# Editing an antibody Fv against bacterial ribosomal protein bS20

A lone loop aspartate sits among helical residues at this site on bS20, a protein of the bacterial small ribosomal subunit. All structures and outcomes below came from computational prediction, and none was confirmed by experiment.

Target sequence: MTQVPEVIEIPNIRSAEKRMRQNEKRWRLNRTRKIALKSVIRQIRLHLASQDKESARSLLPELAQAADKAARHHTIHKNKASRIKSRWTKKVESL

Starting Fv: VH: EVQLQQSGAELVKPGASVKLSCTASGFTSTNYWAHWVKQRPEQGLEWIGRIYPKYGYIKYDPKFQGKATITADTSSNSAYLQLSSLTSEDTAVYYCSREKHFYTLQYWGQGTLVTVSA VL: DIQMTQSPSSLSASLGGKVTITCKASQDIRNGVAWYQHKPGKGPRLLIHYADELAPGIPSRFSGSGSGRDYSFSISNLEPEDIATYYCLQYFPSKTFGGGTKLEIK

Co-folded model of the target and the binder:
């Protein structure tokens, strides 16, 4: 049985490889957004531990931006982004 | 690119006051801290204090309380350091710096030399 | 009052070599340490923050490590432009610089 060159099998293989590259790019971007969000939270936590309300408060706009960016790109659900912003704002303001 | 431009060198007499300026260009976030740092000859760096111009938060190192006054003008993207009752101990290079999210004292000016001489 | 004891005060090394500078805090500073390069006539340059995280645009031959009170900073593959004075900064809970380390390349 002689296989016809350049038929269905080659297009299917190229489509799968393209899909894999795009999925890897999306995964790296999602990880980067998660790391950025976690880094802001870490710094807020450190400032709260040192009783530095003003430094912690100065990071709340950055937290909102990182959480909203992560939600916009579907890295986290929008409800989680709202919860993160609300909970950390309350923690900072209660200091 | 963010650049911090500091005012020029000052030669002043003991007992006088001086006001240094620092103006940012290239990026205009309103969410930042402006810092001042002192470096005396043959000595290291000393943090003086900071201001968050958007909300007017100000903090000083206790060693500079009463010596230094930090102000800012958000419309000109500038911060200021006033030093009062100058003595020879105030002879130093003074740096401004900006703290942006994730990074402590990230951007720095070129320094301003203040010389207190009779 | 948090003290930062930086060692050594001066250091001489060969091109392509590696150097290590240490800072010891008088109390636990929870990785709130940064490292700066300072050359005459310029403002300091941030290299490392939060003990081991590279600042933007800083090559990976610069590195930091440590925890608690004890922190280290290293430069590998030394280049001529690395001639400078290096400082640590403690920034949680206050702001205290170490005494500095002059690096010379022989």
């Amino acid at each position: 049985m002689t296989q016809v060159p350049e038929v269905i099998e080659i297009p299917n293989i190229r489509s799968a490889e393209k899909r894999m590259r795009q999925n890897e790019k999306r995964w790296r971007l999602n990880r980067t957004r998660k790391i950025a969000l976690k880094s802001v939270i870490r710094q807020i936590r450190l400032h709260l531990a040192s009783q530095d309300k003003e430094s912690a408060r100065s990071l709340l706009p950055e937290l909102a931006q990182a959480a909203d960016k992560a939600a916009r790109h579907h890295t986290i659900h929008k409800n989680k982004a709202s919860r993160i912003k609300s909970r950390w704002t309350k923690k900072v303001e209660s200091l | 690119e963010v650049q911090l431009q500091q005012s020029g060198a000052e030669l002043v007499k003991p007992g006088a006051s001086v006001k240094l300026s620092c103006t940012a260009s290239g990026f205009t976030s309103t969410n930042y801290w402006a810092h001042w740092v002192k470096q005396r000859p043959e000595q290291g760096l000393e943090w003086i204090g900071r201001i968050y111009p958007k909300y007017g938060y100000i903090k000083y190192d206790p060693k500079f309380q009463g010596k230094a006054t930090i102000t800012a003008d958000t419309s000109s993207n500038s911060a200021y350091l006033q030093l009062s009752s100058l003595t020879s101990e105030d002879t130093a290079v003074y740096y401004c710096s900006r703290e942006k999210h994730f990074y402590t004292l990230q951007y720095w000016g070129q320094g301003t030399l203040v010389t207190v001489s009779a | 009052d948090i003290q930062m004891t930086q060692s050594p005060s001066s250091l001489s090394a060969s091109l392509g070599g590696k150097v290590t500078i240490t800072c010891k805090a008088s109390q636990d500073i929870r990785n709130g340490v940064a490292w700066y390069q300072h050359k005459p006539g310029k403002g300091p340059r941030l290299l490392i923050h939060y003990a081991d995280e590279l600042a933007p645009g800083i090559p990976s031959r610069f590195s930091g490590s440590g925890s608690g009170r004890d922190y280290s900073f290293s430069i590998s593959n030394l280049e001529p432009e690395d001639i400078a004075t290096y400082y640590c900064l403690q920034y949680f809970p206050s702001k205290t610089f170490g005494g500095g380390t002059k690096l010379e390349i022989k």

HC and LC denote the binder's heavy and light chains, each numbered sequentially. Each trial edited the best design so far, called the reference, and edits were kept only where stated.

## Trial 1: HC R50L + HC Y103H

With HC R50L + HC Y103H, the binder likely ranked far below the reference, the starting Fv. HC R50 in CDR-H2 had formed a salt bridge with target D52 and a hydrogen bond to S55, whereas HC Y103 only grazed target Q43. The variant could not be placed reliably. Leucine offers neither charge nor a side-chain donor, making the lost arginine the likelier cause.

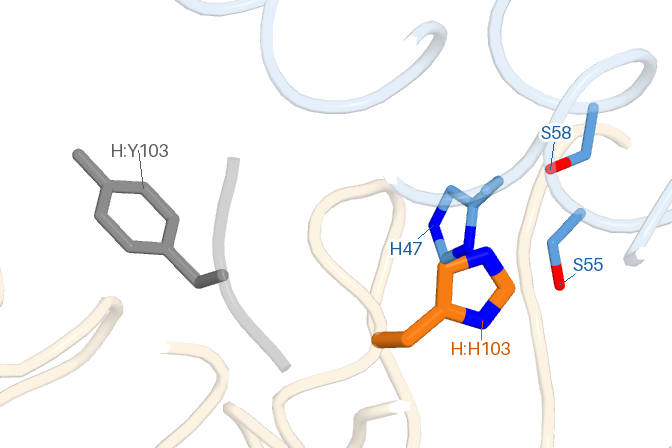
HC Y103H, overlaid on the earlier pose, is shown near target H47, S55 and S58, with the old side chain gray, the new one orange and target residues blue. Only one of the repeated predictions is pictured each time, with dashes for its possible hydrogen bonds; the text counts only contacts that most of the models share.

## Trial 2: HC N31D + HC Y57M

Predicted affinity following HC N31D + HC Y57M decreased sharply. HC N31 in CDR-H1 had rested on target P61, while HC Y57 lay against target E54 and R57 and hydrogen-bonded to the latter. No dependable pose emerged. Removing the ring and adding negative charge near target E62 were both plausible costs.

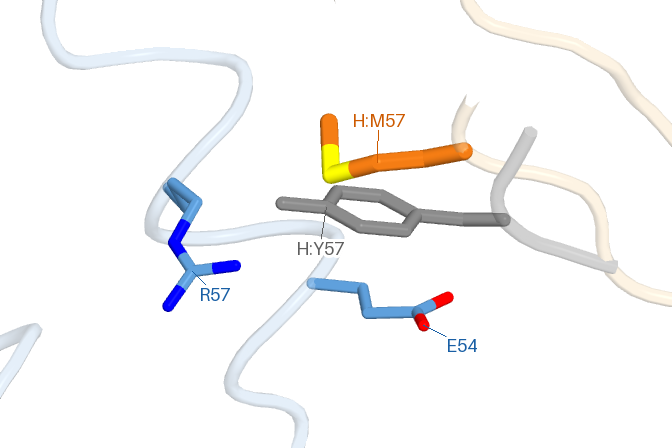
HC Y57M is shown with target E54 and R57.

## Trial 3: HC W33L + HC Y57W

Consider HC W33L + HC Y57W. Relative to the reference, modelled affinity was greatly lowered. HC W33 had covered target E54 and S58 and hydrogen-bonded to S58. The variant's position was uncertain, but leucine lacks the indole's breadth and NH donor, and tryptophan at HC 57 lacks tyrosine's hydroxyl.

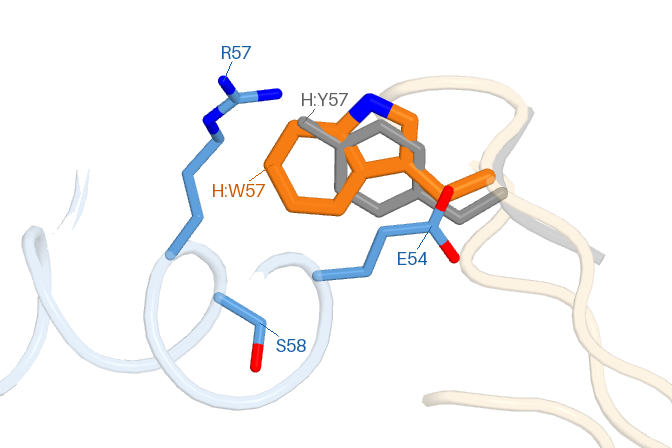
HC Y57W is shown with target E54, R57 and S58.

## Trial 4: HC R50T + LC Y50T + LC F92Y

With HC R50T + LC Y50T + LC F92Y, the binder likely fell far below the reference. LC Y50 in CDR-L2 had lain against target R42, and LC F92 in CDR-L3 against target L46 and H47. No trustworthy complex resulted. Threonine could replace neither the ring beside target R42 nor the charge facing D52, so the added hydroxyl at LC 92 could not be judged separately.

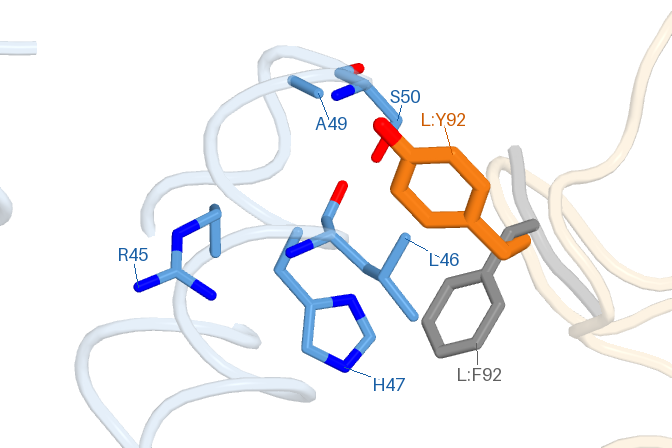
LC F92Y, overlaid on the earlier pose, is shown with target L46, H47 and S50.

## Trial 5: LC R30V + LC Y50N + LC F92Y

Computed affinity following LC R30V + LC Y50N + LC F92Y dropped steeply. LC R30 in CDR-L1 had shared target L46 with LC F92. The pose was again unresolved. Shorter side chains at LC 30 and 50 may have left target L46 and R42 poorly covered, even with HC R50 intact.

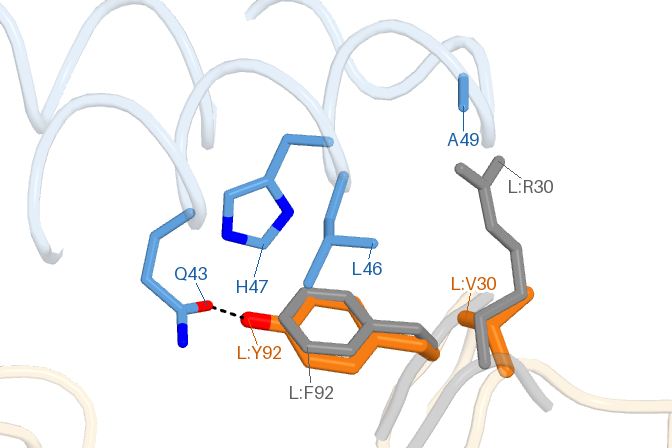
LC F92Y and LC R30V are shown with target Q43, L46, H47 and A49.

## Trial 6: HC W33S + LC F92L

Consider HC W33S + LC F92L. Predicted affinity was much lower than the reference's. HC S33 made no lasting contact, while LC L92 kept target L46 and exchanged H47 for S50. HC R50 gained a salt bridge to target E54 and HC Y52 engaged S55, but HC N31 left target P61 and LC R30 left L46. The new contacts apparently could not compensate for the missing rings.

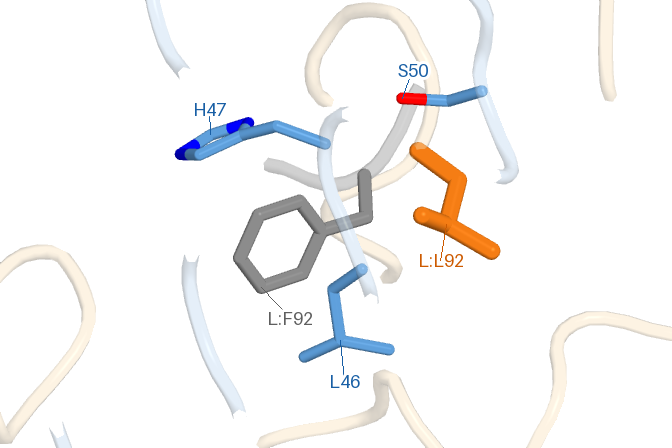
LC F92L is shown with target L46, H47 and S50.

## Trial 7: HC P53I + HC F102G

With HC P53I + HC F102G, the binder likely ranked well below the reference. HC F102 in CDR-H3 had nestled against target A36, S39 and V40, with its backbone hydrogen-bonded to Q43. HC P53 had no stable contact. The variant could not be positioned reliably. Glycine removed a hydrophobic anchor, and both edits may have loosened their loops.

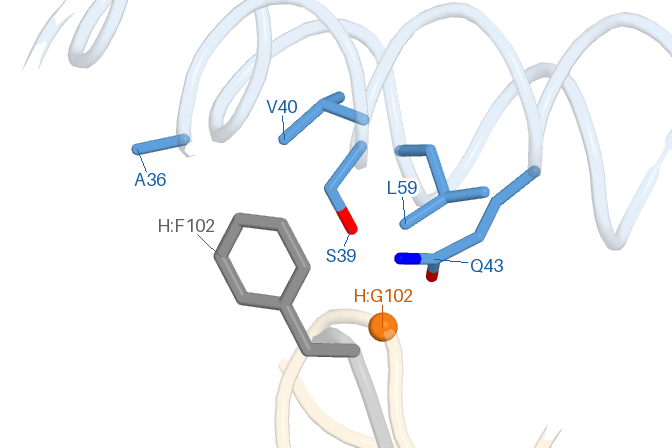
HC F102G is shown with target A36, S39, V40 and Q43.

## Trial 8: HC Y57W + HC H101P + HC F102L

Predicted affinity following HC Y57W + HC H101P + HC F102L increased, and this design became the reference. HC W57 kept the packing on target E54 and R57 without the hydrogen bond. HC P101 traded histidine's hydrogen bond and packing with target E62 for contact with S58 and L59. HC L102 met target V40, Q43 and L59, and HC N31 gained a hydrogen bond to the target S58 backbone.

Nonpolar packing around target L59, perhaps from a stiffer CDR-H3, may explain the gain, though no edit was isolated. Since HC Y57W was acceptable here, HC W33L became the stronger suspect in trial 3.

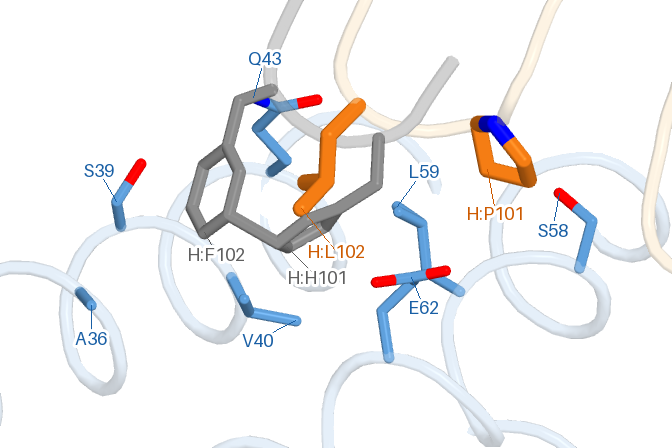
HC F102L and HC H101P are shown with target V40, Q43, S58, L59 and E62.

## Trial 9: HC W33E + HC P101G + LC Y50G

Consider HC W33E + HC P101G + LC Y50G. Against the new reference, modelled affinity was greatly lowered. No convincing pose was found. The glycines removed the side chains that had met target S58, L59 and R42, including a hydrogen bond from LC Y50 to R42. Glutamate at HC 33 may also have been repelled by target E54.

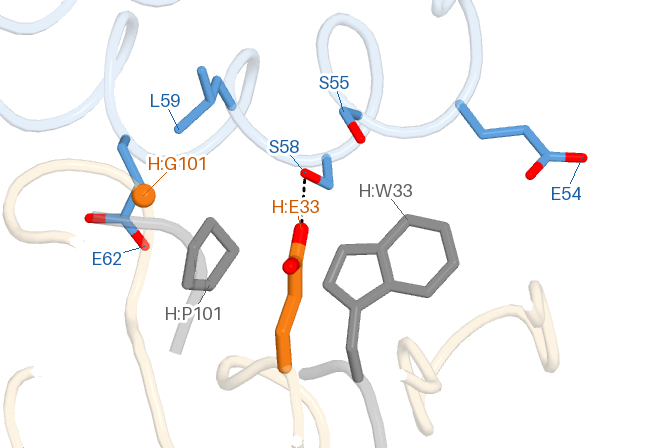
HC W33E and HC P101G are shown with target E54, S58 and L59.

## Trial 10: HC Y52W + LC R30K

With HC Y52W + LC R30K, the binder likely ranked below the reference. HC W52 still touched target S58 and LC K30 still touched target L46, but HC N31 lost its bond to the target S58 backbone. The larger ring may have disturbed that neighbour, although the contacts explained little.

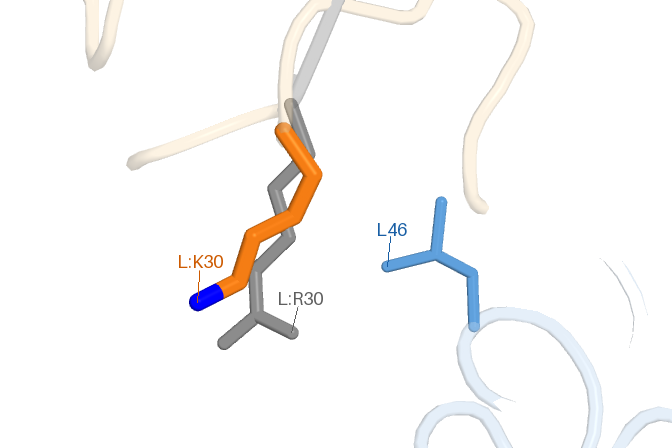
LC R30K is shown with target L46.

## Trial 11: HC W57N + LC R30M + LC Y50Q

Computed affinity following HC W57N + LC R30M + LC Y50Q decreased. HC N57 retained target E54 but lost R57, and HC Y52 left target S58. LC M30 stayed on target L46. LC Q50 still hydrogen-bonded to target R42 but packed against Q43 instead. Both target arginines thus lost aromatic partners, whose flat faces amides probably replaced poorly.

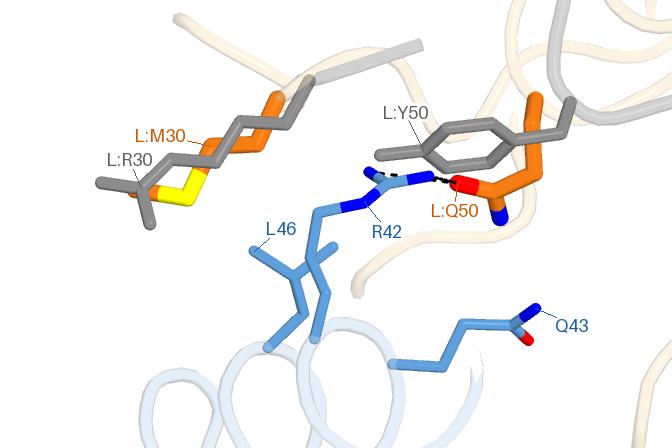
LC Y50Q and LC R30M are shown with target R42, Q43 and L46.

## Trial 12: HC N31I + HC P101V + LC Y50H

Consider HC N31I + HC P101V + LC Y50H. Predicted affinity fell far short of the reference's. HC I31 rested on target P61 and gave up the bond to the S58 backbone. HC V101 kept target L59 but exchanged S58 for E62. HC L102 lost target L59, while HC W57 gained S58. Because LC H50 preserved both kinds of contact with target R42, the HC edits seemed the likelier cause.

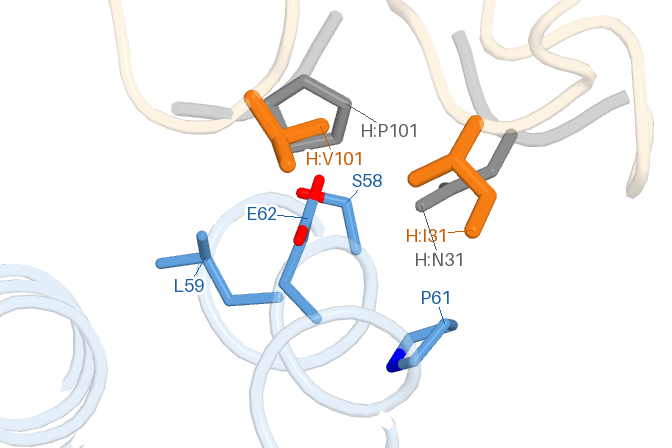
HC P101V and HC N31I are shown with target S58, L59, P61 and E62.

## Trial 13: LC N31K + LC P93K

With LC N31K + LC P93K, the binder likely ranked above the reference, and both edits were kept. LC 31 had no persistent contact before or after, and LC K93 only brushed target S50, where proline had packed. Their neighbours changed more: LC R30 moved from target L46 to A49, LC Y91 gained L46, and LC F92 gained A49. The benefit was probably indirect, perhaps a better seating of the LC loops.

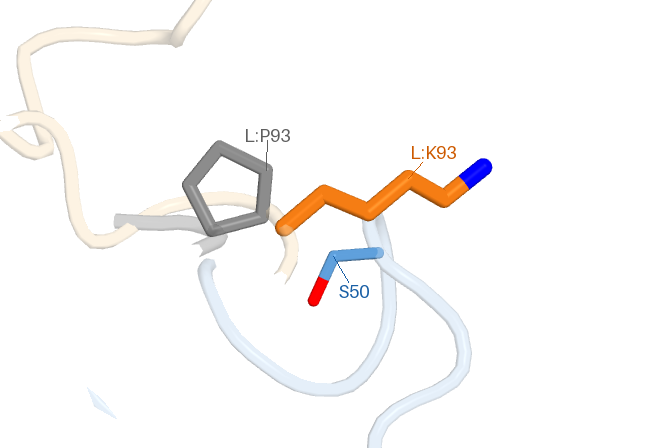
LC P93K is shown with target S50.

## Trial 14: HC Q106L + LC K31Q + LC K93P

Modelled affinity following HC Q106L + LC K31Q + LC K93P decreased sharply against the updated reference. HC 106 and LC 31 remained without stable contacts, and LC P93 packed against target S50 again. HC P101 shifted from target S58 and L59 to E62, and HC N31 lost its bond to the S58 backbone, although the HC L102 backbone gained one to target Q43. Indirect effects on CDR-H3 may have contributed.

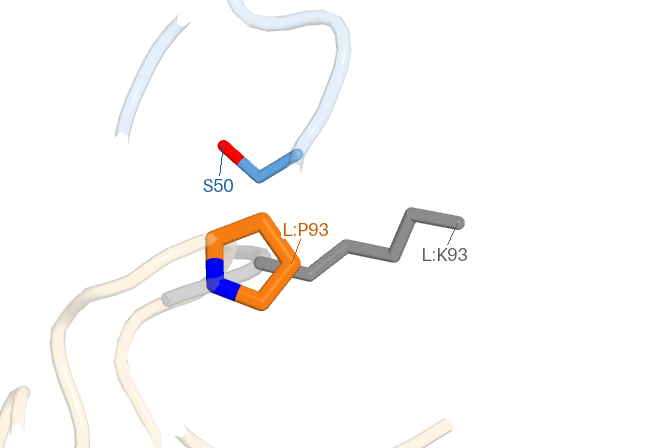
LC K93P is shown with target S50.

## Trial 15: LC G32E + LC F92S

Consider LC G32E + LC F92S. Relative to the reference, predicted affinity was lowered. LC F92 had covered target L46, A49 and S50, with a backbone hydrogen bond to S50; serine only skimmed S50. LC E32 pressed on target L46, which glycine had hardly reached. LC R30 returned from target A49 to L46, and LC Y91 lost L46. Polar side chains probably suited this nonpolar patch less well than aromatic rings.

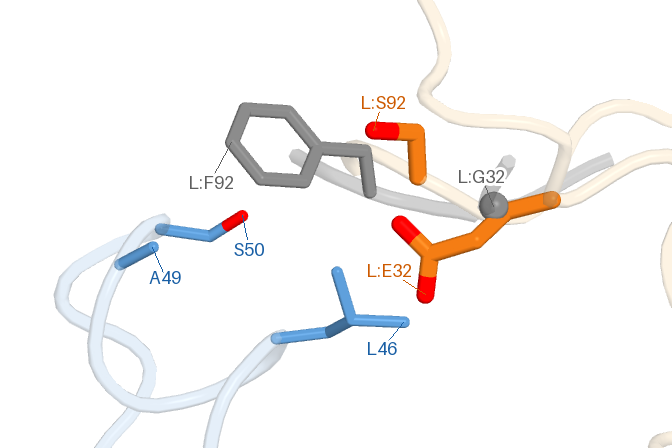
LC F92S and LC G32E are shown with target L46, A49 and S50.

## Trial 16: HC E99R + LC G32N

With HC E99R + LC G32N, the binder likely ranked below the reference. HC R99 lightly touched target H47 and S55, where glutamate had made no lasting contact. LC N32 hydrogen-bonded to the target A49 backbone and packed on S50. HC W33, R50 and W57 gained target S55, E54 and S58, respectively. However, HC N31 lost its bonds to target S58 and E62, and LC R30 left A49. The added bulk may have displaced the binder from a better fit.

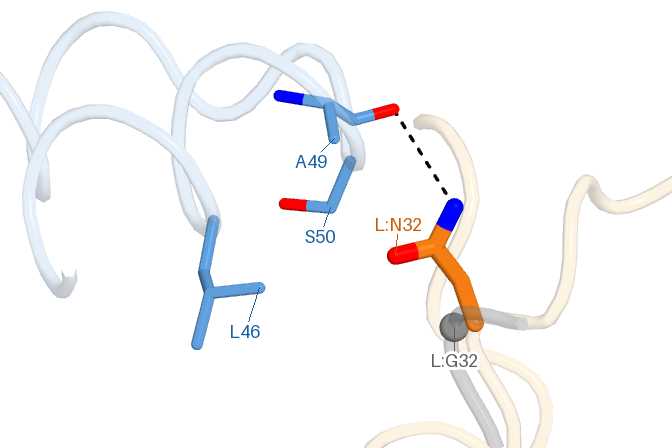
LC G32N is shown with target L46, A49 and S50, with the old binder overlaid on the new pose.

## What the predictions favor at this site

The best design came from trial 13 and carried HC Y57W + HC H101P + HC F102L + LC N31K + LC P93K. It was predicted to bind far better than the starting Fv, with a confidently modelled interface.

Final Fv: VH: EVQLQQSGAELVKPGASVKLSCTASGFTSTNYWAHWVKQRPEQGLEWIGRIYPKYGWIKYDPKFQGKATITADTSSNSAYLQLSSLTSEDTAVYYCSREKPLYTLQYWGQGTLVTVSA VL: DIQMTQSPSSLSASLGGKVTITCKASQDIRKGVAWYQHKPGKGPRLLIHYADELAPGIPSRFSGSGSGRDYSFSISNLEPEDIATYYCLQYFKSKTFGGGTKLEIK

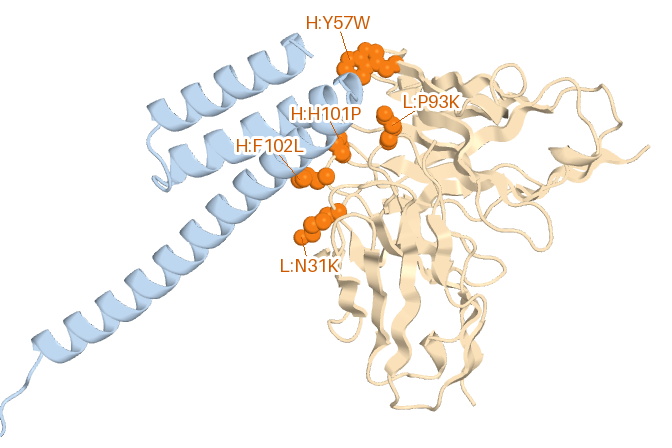
The whole final complex is shown with the target pale blue, the binder pale orange and the side chains that differ from the start as orange spheres.

Every trial combined edits, so preferences at single positions remain inferences. On the HC side, the predictions favored arginine at 50 for target D52 and S55, and aromatic W33, Y52 and W57 across target E54, R57 and S58. They favored asparagine at HC 31 for hydrogen bonds to target S58 and E62, and nonpolar HC P101 and L102 around target V40 and L59.

On the LC side, they favored Y50 and acidic E53 against target R42, and Y91, F92 and R30 over the target patch of L46, A49 and S50. The lysines at LC 31 and 93 were favored together despite little direct contact.

The changes to avoid, by these predictions, were shrinking the aromatic side chains at HC 33, HC 57, LC 50 or LC 92, removing the charge at HC 50, putting glycine at HC 101 or 102, and enlarging LC G32. New contacts counted for little when they came at the expense of established ones.